# A minibinder against a DUF1266 domain-containing protein

The binder covers a target helix that displays tryptophans, valines and an aspartate, together with neighbouring loops and the ends of the chain. This surface belongs to a DUF1266 domain-containing protein from Burkholderiaceae, and the 82-residue minibinder meets it mainly through its fourth and fifth helices.

Target sequence: MSGPVYFVACKNMKKVDREAVLSDPDYDETRYVVTKSSPDCPSMTEGMEKDAMYQFDESNWYRVADRWWAYVDWVVKLSNLVGLDGDIPEQDSTVAFRDIFRYARNNYGTYGPVVSKKLADDFALWDERARTLGDEDFYYYYGMVRDMFEMAAEGGACWLQSW

Starting binder: MSFFEEFLERLQEAYQNRDLEAFREAIEYFPEENGFDSEDDFIDFFNSEDGAEEFFDLLFELFQYDDEFKDFFLDLMDDFFP

Predicted starting complex, target first:
Amino acid sequence: MSGPVYFVACKNMKKVDREAVLSDPDYDETRYVVTKSSPDCPSMTEGMEKDAMYQFDESNWYRVADRWWAYVDWVVKLSNLVGLDGDIPEQDSTVAFRDIFRYARNNYGTYGPVVSKKLADDFALWDERARTLGDEDFYYYYGMVRDMFEMAAEGGACWLQSW
Amino acid sequence: MSFFEEFLERLQEAYQNRDLEAFREAIEYFPEENGFDSEDDFIDFFNSEDGAEEFFDLLFELFQYDDEFKDFFLDLMDDFFP
């Protein structure tokens, strides 16, 4: 049965020697992320090296929706906020939250620091408009996703962890 | 036609016909009809890279163009998967 949608975000990650880490008897997978890229979404991981492993000491779990279909509804509401007319924006589009609309369907890949910084800036710019819509549930999750990308924007990453 | 696309078409058709029993039957039996042994197996496929992208794309399009279906879908899915 589907459950709450959680992402993990980390900050201040540092590239490490993957073979050395995996051979360490004290290896703790919860302190590392390996870049996960999708052929359809190559810019999603910008700022990270393909197949590289990164260590982080700071991370958080972010509940971005109660169910996957509620997450889809949240993304639709976000598209309505910015006036997006149904189509997924092209990579060179200047529409706010472009990379959410381009990558939200991707449940495998890693959001790198470059797209996370751009998204964090979009969340900051649009916060007052999101709040004044009067949709309390939308704005609650707006804050969760904003906080997630703000953390990842600090030299980190975020990715889907469970659902 | 993918089976997520078939699933959503069955739900839309049931909604358009106001056939609540057909809607509930699609939700209850679609996983078994498509070779999934359990809801957990269906959800694992849903969470796969291919399944999640296609299901998201189909729902995203439908939710943008049919607010009545969206509200109906969300209400019933919350009832079936509390």
């Amino acid at each position: 049965m589907s459950g709450p949608v959680y992402f993990v975000a980390c900050k201040n990650m540092k590239k490490v020697d993957r073979e050395a880490v995996l051979s360490d008897p004290d290896y703790d997978e919860t302190r590392y992320v390996v870049t996960k890229s999708s052929p359809d979404c190559p810019s999603m991981t910008e700022g990270m090296e393909k197949d590289a492993m990164y260590q982080f000491d700071e991370s958080n779990w972010y509940r971005v929706a109660d169910r996957w279909w509620a997450y889809v509804d949240w993304v639709v509401k976000l598209s309505n906020l910015v006036g997006l007319d149904g189509d997924i924006p092209e990579q060179d589009s200047t529409v706010a939250f472009r990379d959410i609309f381009r990558y939200a369907r991707n449940n495998y890949g890693t959001y790198g620091p470059v797209v996370s910084k751009k998204l964090a800036d979009d969340f900051a710019l649009w916060d007052e408009r999101a709040r004044t819509l009067g949709d309390e549930d939308f704005y609650y999750y707006y804050g969760m996703v904003r906080d997630m990308f703000e953390m990842a924007a600090e030299g980190g990453a975020c990715w889907l962890q469970s659902w | 036609m993918s089976f997520f696309e078939e699933f959503l078409e069955r739900l839309q058709e049931a909604y358009q016909n106001r056939d609540l029993e057909a809607f509930r039957e699609a939700i209850e039996y679609f996983p078994e009809e498509n070779g999934f042994d359990s809801e957990d197996d269906f959800i694992d496929f849903f969470n796969s890279e291919d399944g999640a992208e296609e299901f998201f794309d189909l729902l995203f399009e439908l939710f943008q163009y049919d607010d009545e279906f969206k509200d109906f879908f969300l209400d019933l899915m919350d009832d079936f998967f509390p």

Each round mutates the best design so far, the incumbent. All structures and outcomes are computed, and none has been confirmed by experiment.

## Around the target's Trp69

Round 1 changes binder leucine 74 to glutamine in helix 5, where the leucine rests against the target's Trp69 and Asp73. The mutation is predicted to leave a far weaker binder, and the starting design stays. The variant cannot be placed reliably on the target, perhaps because a polar amide is a poor cover for the tryptophan ring.

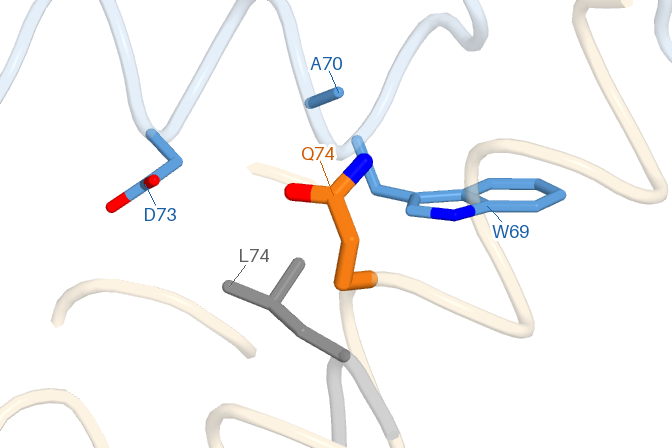
Leucine 74 to glutamine, overlaid on the earlier pose, with the old side chain gray, the new one orange and target Trp69, Ala70 and Asp73 blue. The close-ups each come from a single predicted structure, whose polar contacts are dashed; the text follows the consensus of the predictions, so the two can differ.

Round 2 changes leucine 59 to valine in helix 4, where the leucine only grazes target Trp69 and Val72. The modelled hold becomes much looser, and the mutation is dropped. No convincing pose emerges. Such light contacts do not explain the loss, though a shorter, branched valine may disturb the binder's own helix packing.

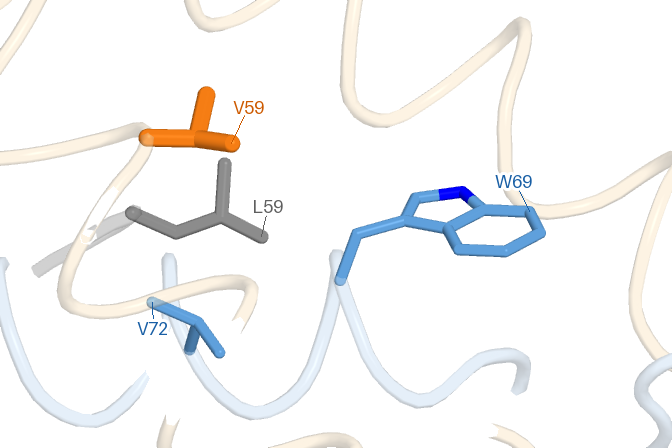
Leucine 59 to valine, overlaid on the earlier pose beside target Trp69 and Val72.

Round 3 changes leucine 74 to phenylalanine, again at the contact with target Trp69 and Asp73. The result is a predicted gain in affinity, making this the incumbent. Phe74 keeps both partners and adds target Ala70, while binder Phe63 now reaches Trp69. A larger nonpolar side chain probably fills this corner better.

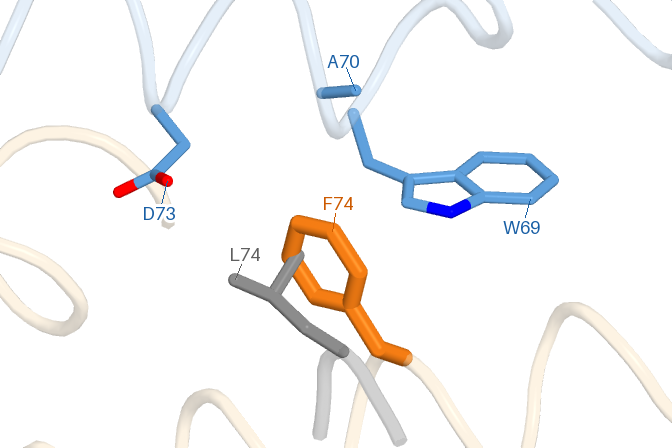
Leucine 74 to phenylalanine, with target Trp69, Ala70 and Asp73.

Round 4 combines leucine 59 to glutamate with phenylalanine 74 to serine. The leucine brushes target Trp69 and Val72, and the ring covers Trp69, Ala70 and Asp73. Computed binding moves sharply downward, so neither is kept. There is no dependable pose. Either polar replacement could be responsible, since both positions have already proved sensitive.

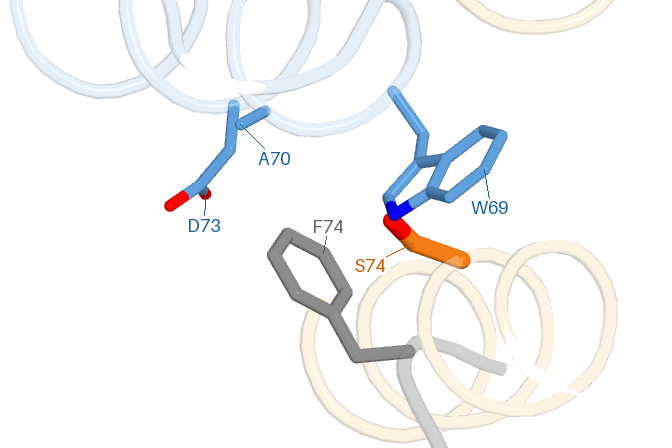
Phenylalanine 74 to serine, overlaid on the earlier pose beside target Trp69, Ala70 and Asp73.

## Helix 4 and the flanking target loops

Round 5 changes phenylalanine 56 to alanine, at a site touching target Trp68, Val72, Val75, Ala104 and Arg105. The mutation is predicted to be roughly neutral, and the incumbent stands. Ala56 only skims the surface, but binder Ala52 now meets Trp68 and nearby loop contacts shift, which may compensate. A well-connected residue is not always indispensable.

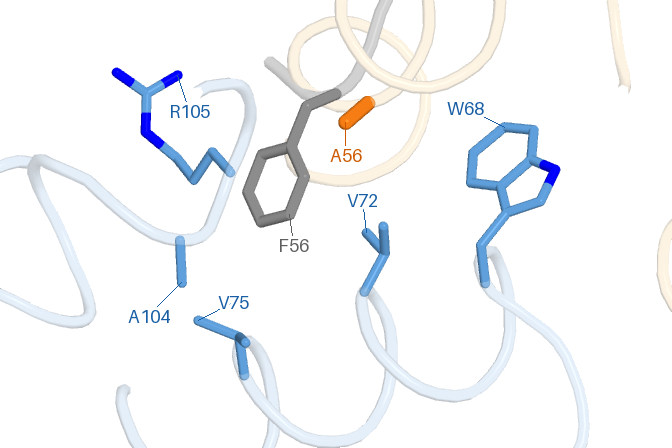
Phenylalanine 56 to alanine, with target Trp68, Val72, Val75, Ala104 and Arg105.

Round 6 changes phenylalanine 60 to methionine, tyrosine 65 to threonine and phenylalanine 74 to methionine. Phe60 lies on target Val75, Val76, Ser79 and Gly86, Tyr65 hydrogen-bonds to the target's Asp85 backbone, and Phe74 occupies the Trp69 corner. Together they seem to diminish predicted affinity and are discarded. Met74 keeps the same partners, Met60 shifts toward target Val72, and Thr65 has no lasting contact. The lost hydrogen bond or the more flexible side chains could account for it.

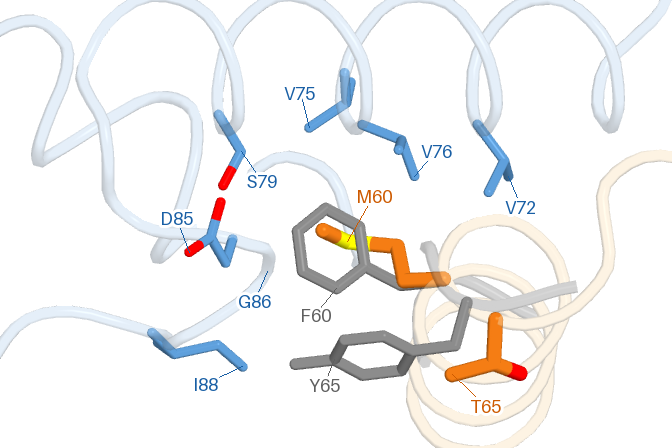
Phenylalanine 60 to methionine and tyrosine 65 to threonine, with target Val72, Val75, Val76, Ser79, Asp85 and Gly86.

Round 7 changes alanine 52 to phenylalanine, glutamate 53 to lysine and glutamine 64 to lysine. On the target, the alanine just reaches Asn107, the glutamate lies against Arg105 and the glutamine against Val76. The trio gives a stronger predicted binder and is carried forward. Phe52 contacts target Arg105, Asn107, Leu160 and Trp163, and Lys53 adds a salt bridge to target Asp40. Lys64 hydrogen-bonds to target Ser79, Asn80 and the Leu84 backbone. Filling space and reaching polar partners both plausibly help, but no mutation can be credited alone.

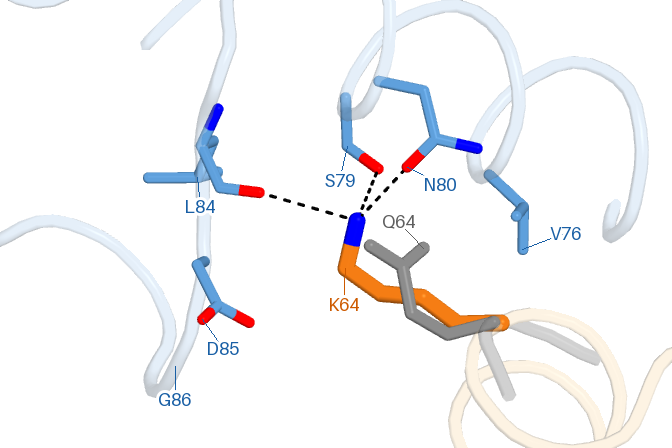
Glutamine 64 to lysine, with target Val76, Ser79, Asn80 and Leu84.

## The tryptophan patch and its surroundings

Round 8 changes glutamate 49 to proline, phenylalanine 55 to tyrosine and phenylalanine 73 to leucine. The old residues touch target Tyr108, Trp68 and Trp69, respectively. The predicted hold is looser than the incumbent's, and the set is dropped. Pro49 and Tyr55 make only glancing contacts, and Leu73 makes no steady one, so thinner packing on the tryptophans is a likely contributor.

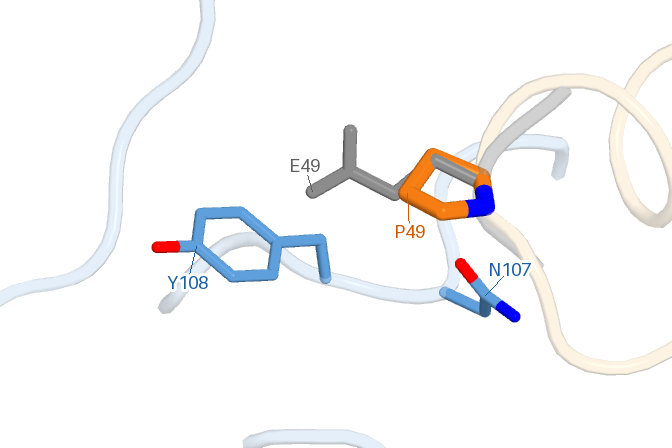
Glutamate 49 to proline, with target Asn107 and Tyr108.

Round 9 changes glutamine 16 to glutamate in helix 1, where the glutamine has no regular target partner. The calculation shows essentially no change in affinity, and the incumbent remains. Glu16 finds no partner either, so its charge is probably too remote to matter.

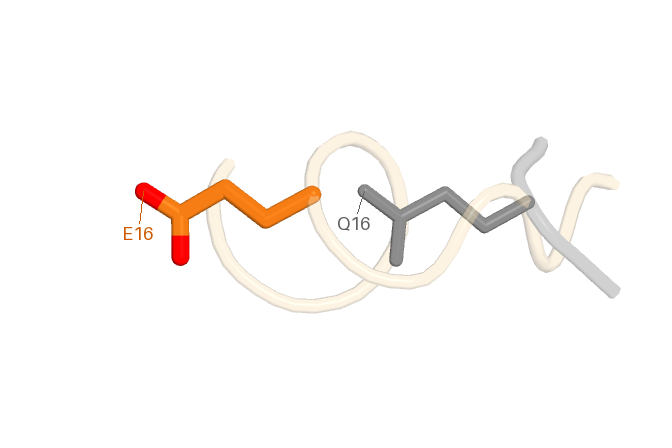
Glutamine 16 to glutamate, with the old binder overlaid on the new pose and no target residue near enough to draw.

Round 10 changes glutamate 49 to methionine, phenylalanine 52 to leucine and phenylalanine 63 to methionine. Glu49 touches target Tyr108, Phe52 bridges the target's Arg105 loop and Trp163, and Phe63 covers target Trp69, Val72 and Asp73. Modelled binding moves downward, and none is kept. Met49 loses steady contact, Leu52 retains only Asn107, and Met63 lets go of Trp69. The broad rings may span surfaces that their replacements cannot.

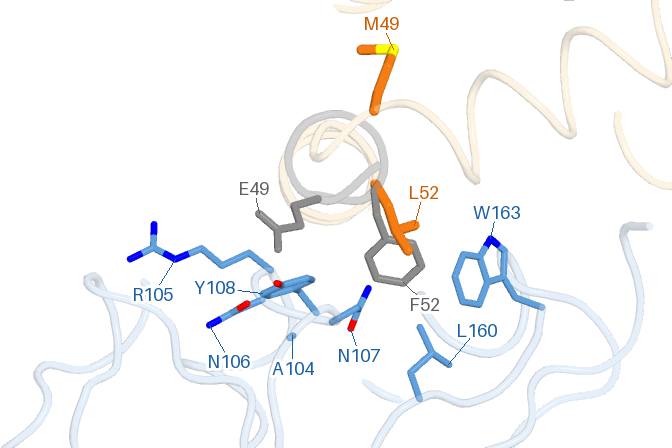
Phenylalanine 52 to leucine and glutamate 49 to methionine, with target Arg105, Asn107, Tyr108, Leu160 and Trp163.

Round 11 changes only phenylalanine 63 to arginine, at that same contact with target Trp69, Val72 and Asp73. This is predicted to be detrimental, so phenylalanine stays. Arg63 lies against target Val76 and Gly86 instead, suggesting that a charged chain cannot take over the ring's largely nonpolar seat, even with an aspartate nearby.

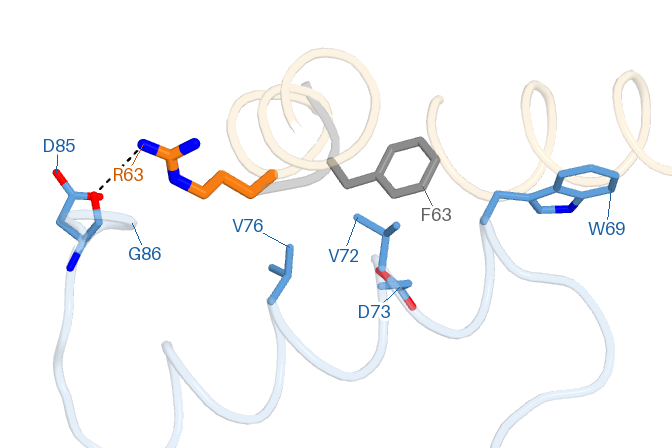
Phenylalanine 63 to arginine, with target Trp69, Val72, Asp73, Val76 and Gly86.

Round 12 changes glutamate 49 to methionine, lysine 70 to glutamate and phenylalanine 81 to asparagine. Glu49 touches target Tyr108, and Lys70 forms a salt bridge with target Asp73. Phe81 rests on target Met1 and Trp69 and makes a backbone hydrogen bond to Arg67. The set appears to diminish computed affinity greatly and is rejected. No reliable pose is found. Repulsion from Asp73 and an uncovered Trp69 are both reasonable suspects.

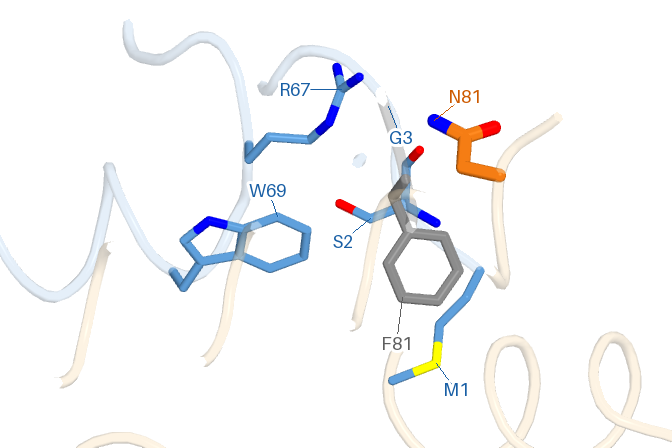
Phenylalanine 81 to asparagine, overlaid on the earlier pose beside target Met1, Ser2, Arg67 and Trp69.

## From the rim to the central helix

Round 13 changes phenylalanine 42 to methionine and leucine 62 to isoleucine. Phe42 touches target Met1, while Leu62 has no steady target contact. The pair yields a stronger predicted binder, which becomes the incumbent. Neither new residue consistently touches the target, so the contacts do not explain the gain.

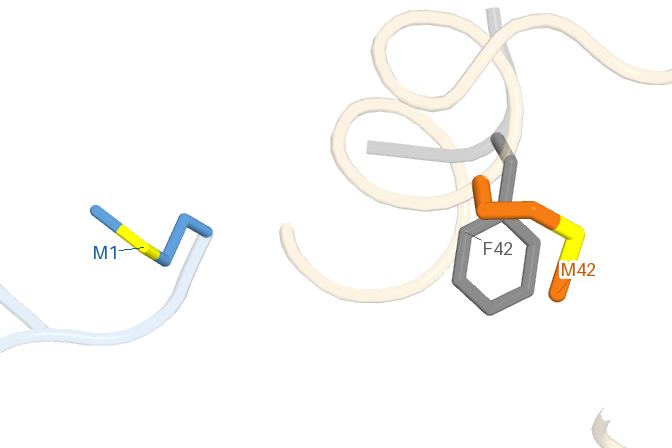
Phenylalanine 42 to methionine, with target Met1.

Round 14 changes glutamate 33 to aspartate and serine 48 to proline. Glu33 has no lasting target partner, and Ser48, in a loop, brushes target Asn107. The modelled hold tightens, and both mutations are kept. Pro48 only grazes target Asn107 and Trp163, but binder Asn47 and the Phe46 backbone gain hydrogen bonds to target Trp68 as some other loop contacts disappear. Proline may settle the loop in a useful shape, although its effect is not isolated.

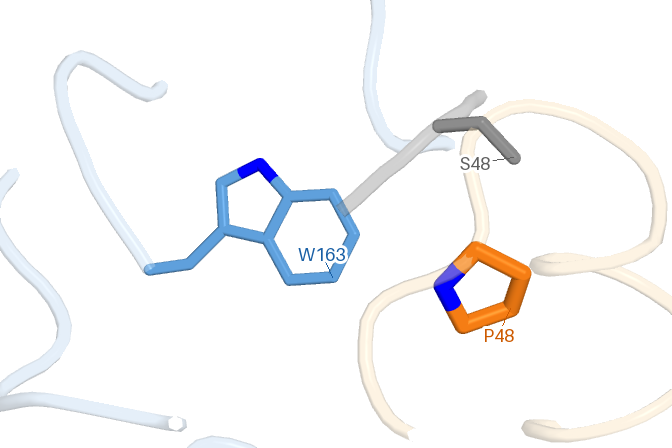
Serine 48 to proline beside target Trp163, with the old binder overlaid on the new pose.

Round 15 changes aspartate 57 to leucine and phenylalanine 63 to tyrosine. Asp57 forms a salt bridge with target Arg105, and Phe63 sits on target Trp69, Val72 and Asp73. The prediction is a large loss in affinity, leaving the incumbent in place. Tyr63 keeps those partners and adds Val76 and a hydrogen bond to the Trp69 backbone, whereas Leu57 merely skims target Ile88. The missing salt bridge is a plausible cause, though accommodating the hydroxyl could also be costly.

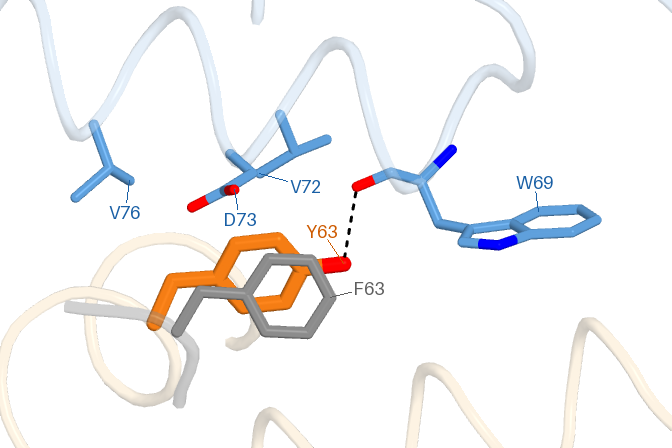
Phenylalanine 63 to tyrosine, with target Trp69, Val72, Asp73 and Val76.

## The whole interface

The best design comes from round 14 and is predicted to bind far better than the start, in a confidently modelled pose. It carries Asp33, Met42, Pro48, Phe52, Lys53, Ile62, Lys64 and Phe74.

Final binder: MSFFEEFLERLQEAYQNRDLEAFREAIEYFPEDNGFDSEDDMIDFFNPEDGFKEFFDLLFEIFKYDDEFKDFFFDLMDDFFP

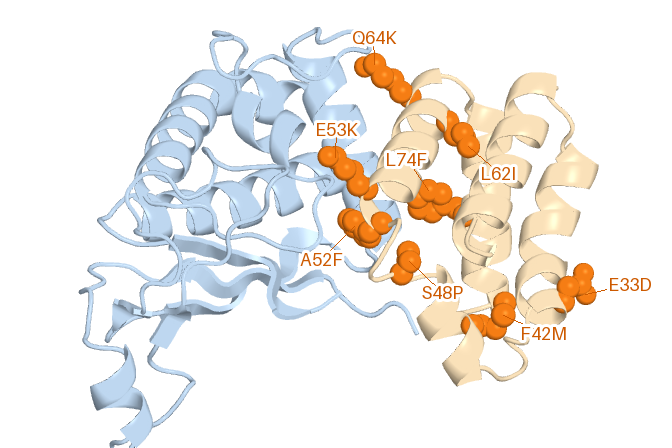
The final complex, with the target pale blue, the binder pale orange and side chains that differ from the start as orange spheres.

The predictions favor a nonpolar, largely aromatic cover for the target's Trp68, Trp69 and adjacent valines. Single mutations support phenylalanine at binder positions 63 and 74 and leucine at 59. Combined mutations suggest, less directly, phenylalanine at 52, 55, 60, 73 and 81 and proline at 48, whereas position 56 tolerates alanine.

Around that core, they favor complementary polar groups, again judged from combined mutations: binder Lys53, Asp57 and Lys70 opposite target Asp40, Arg105 and Asp73, with binder Lys64 and Tyr65 supplying hydrogen bonds. They argue against polar residues at 74, valine at 59, arginine at 63, and removing or reversing the charges at 57 and 70.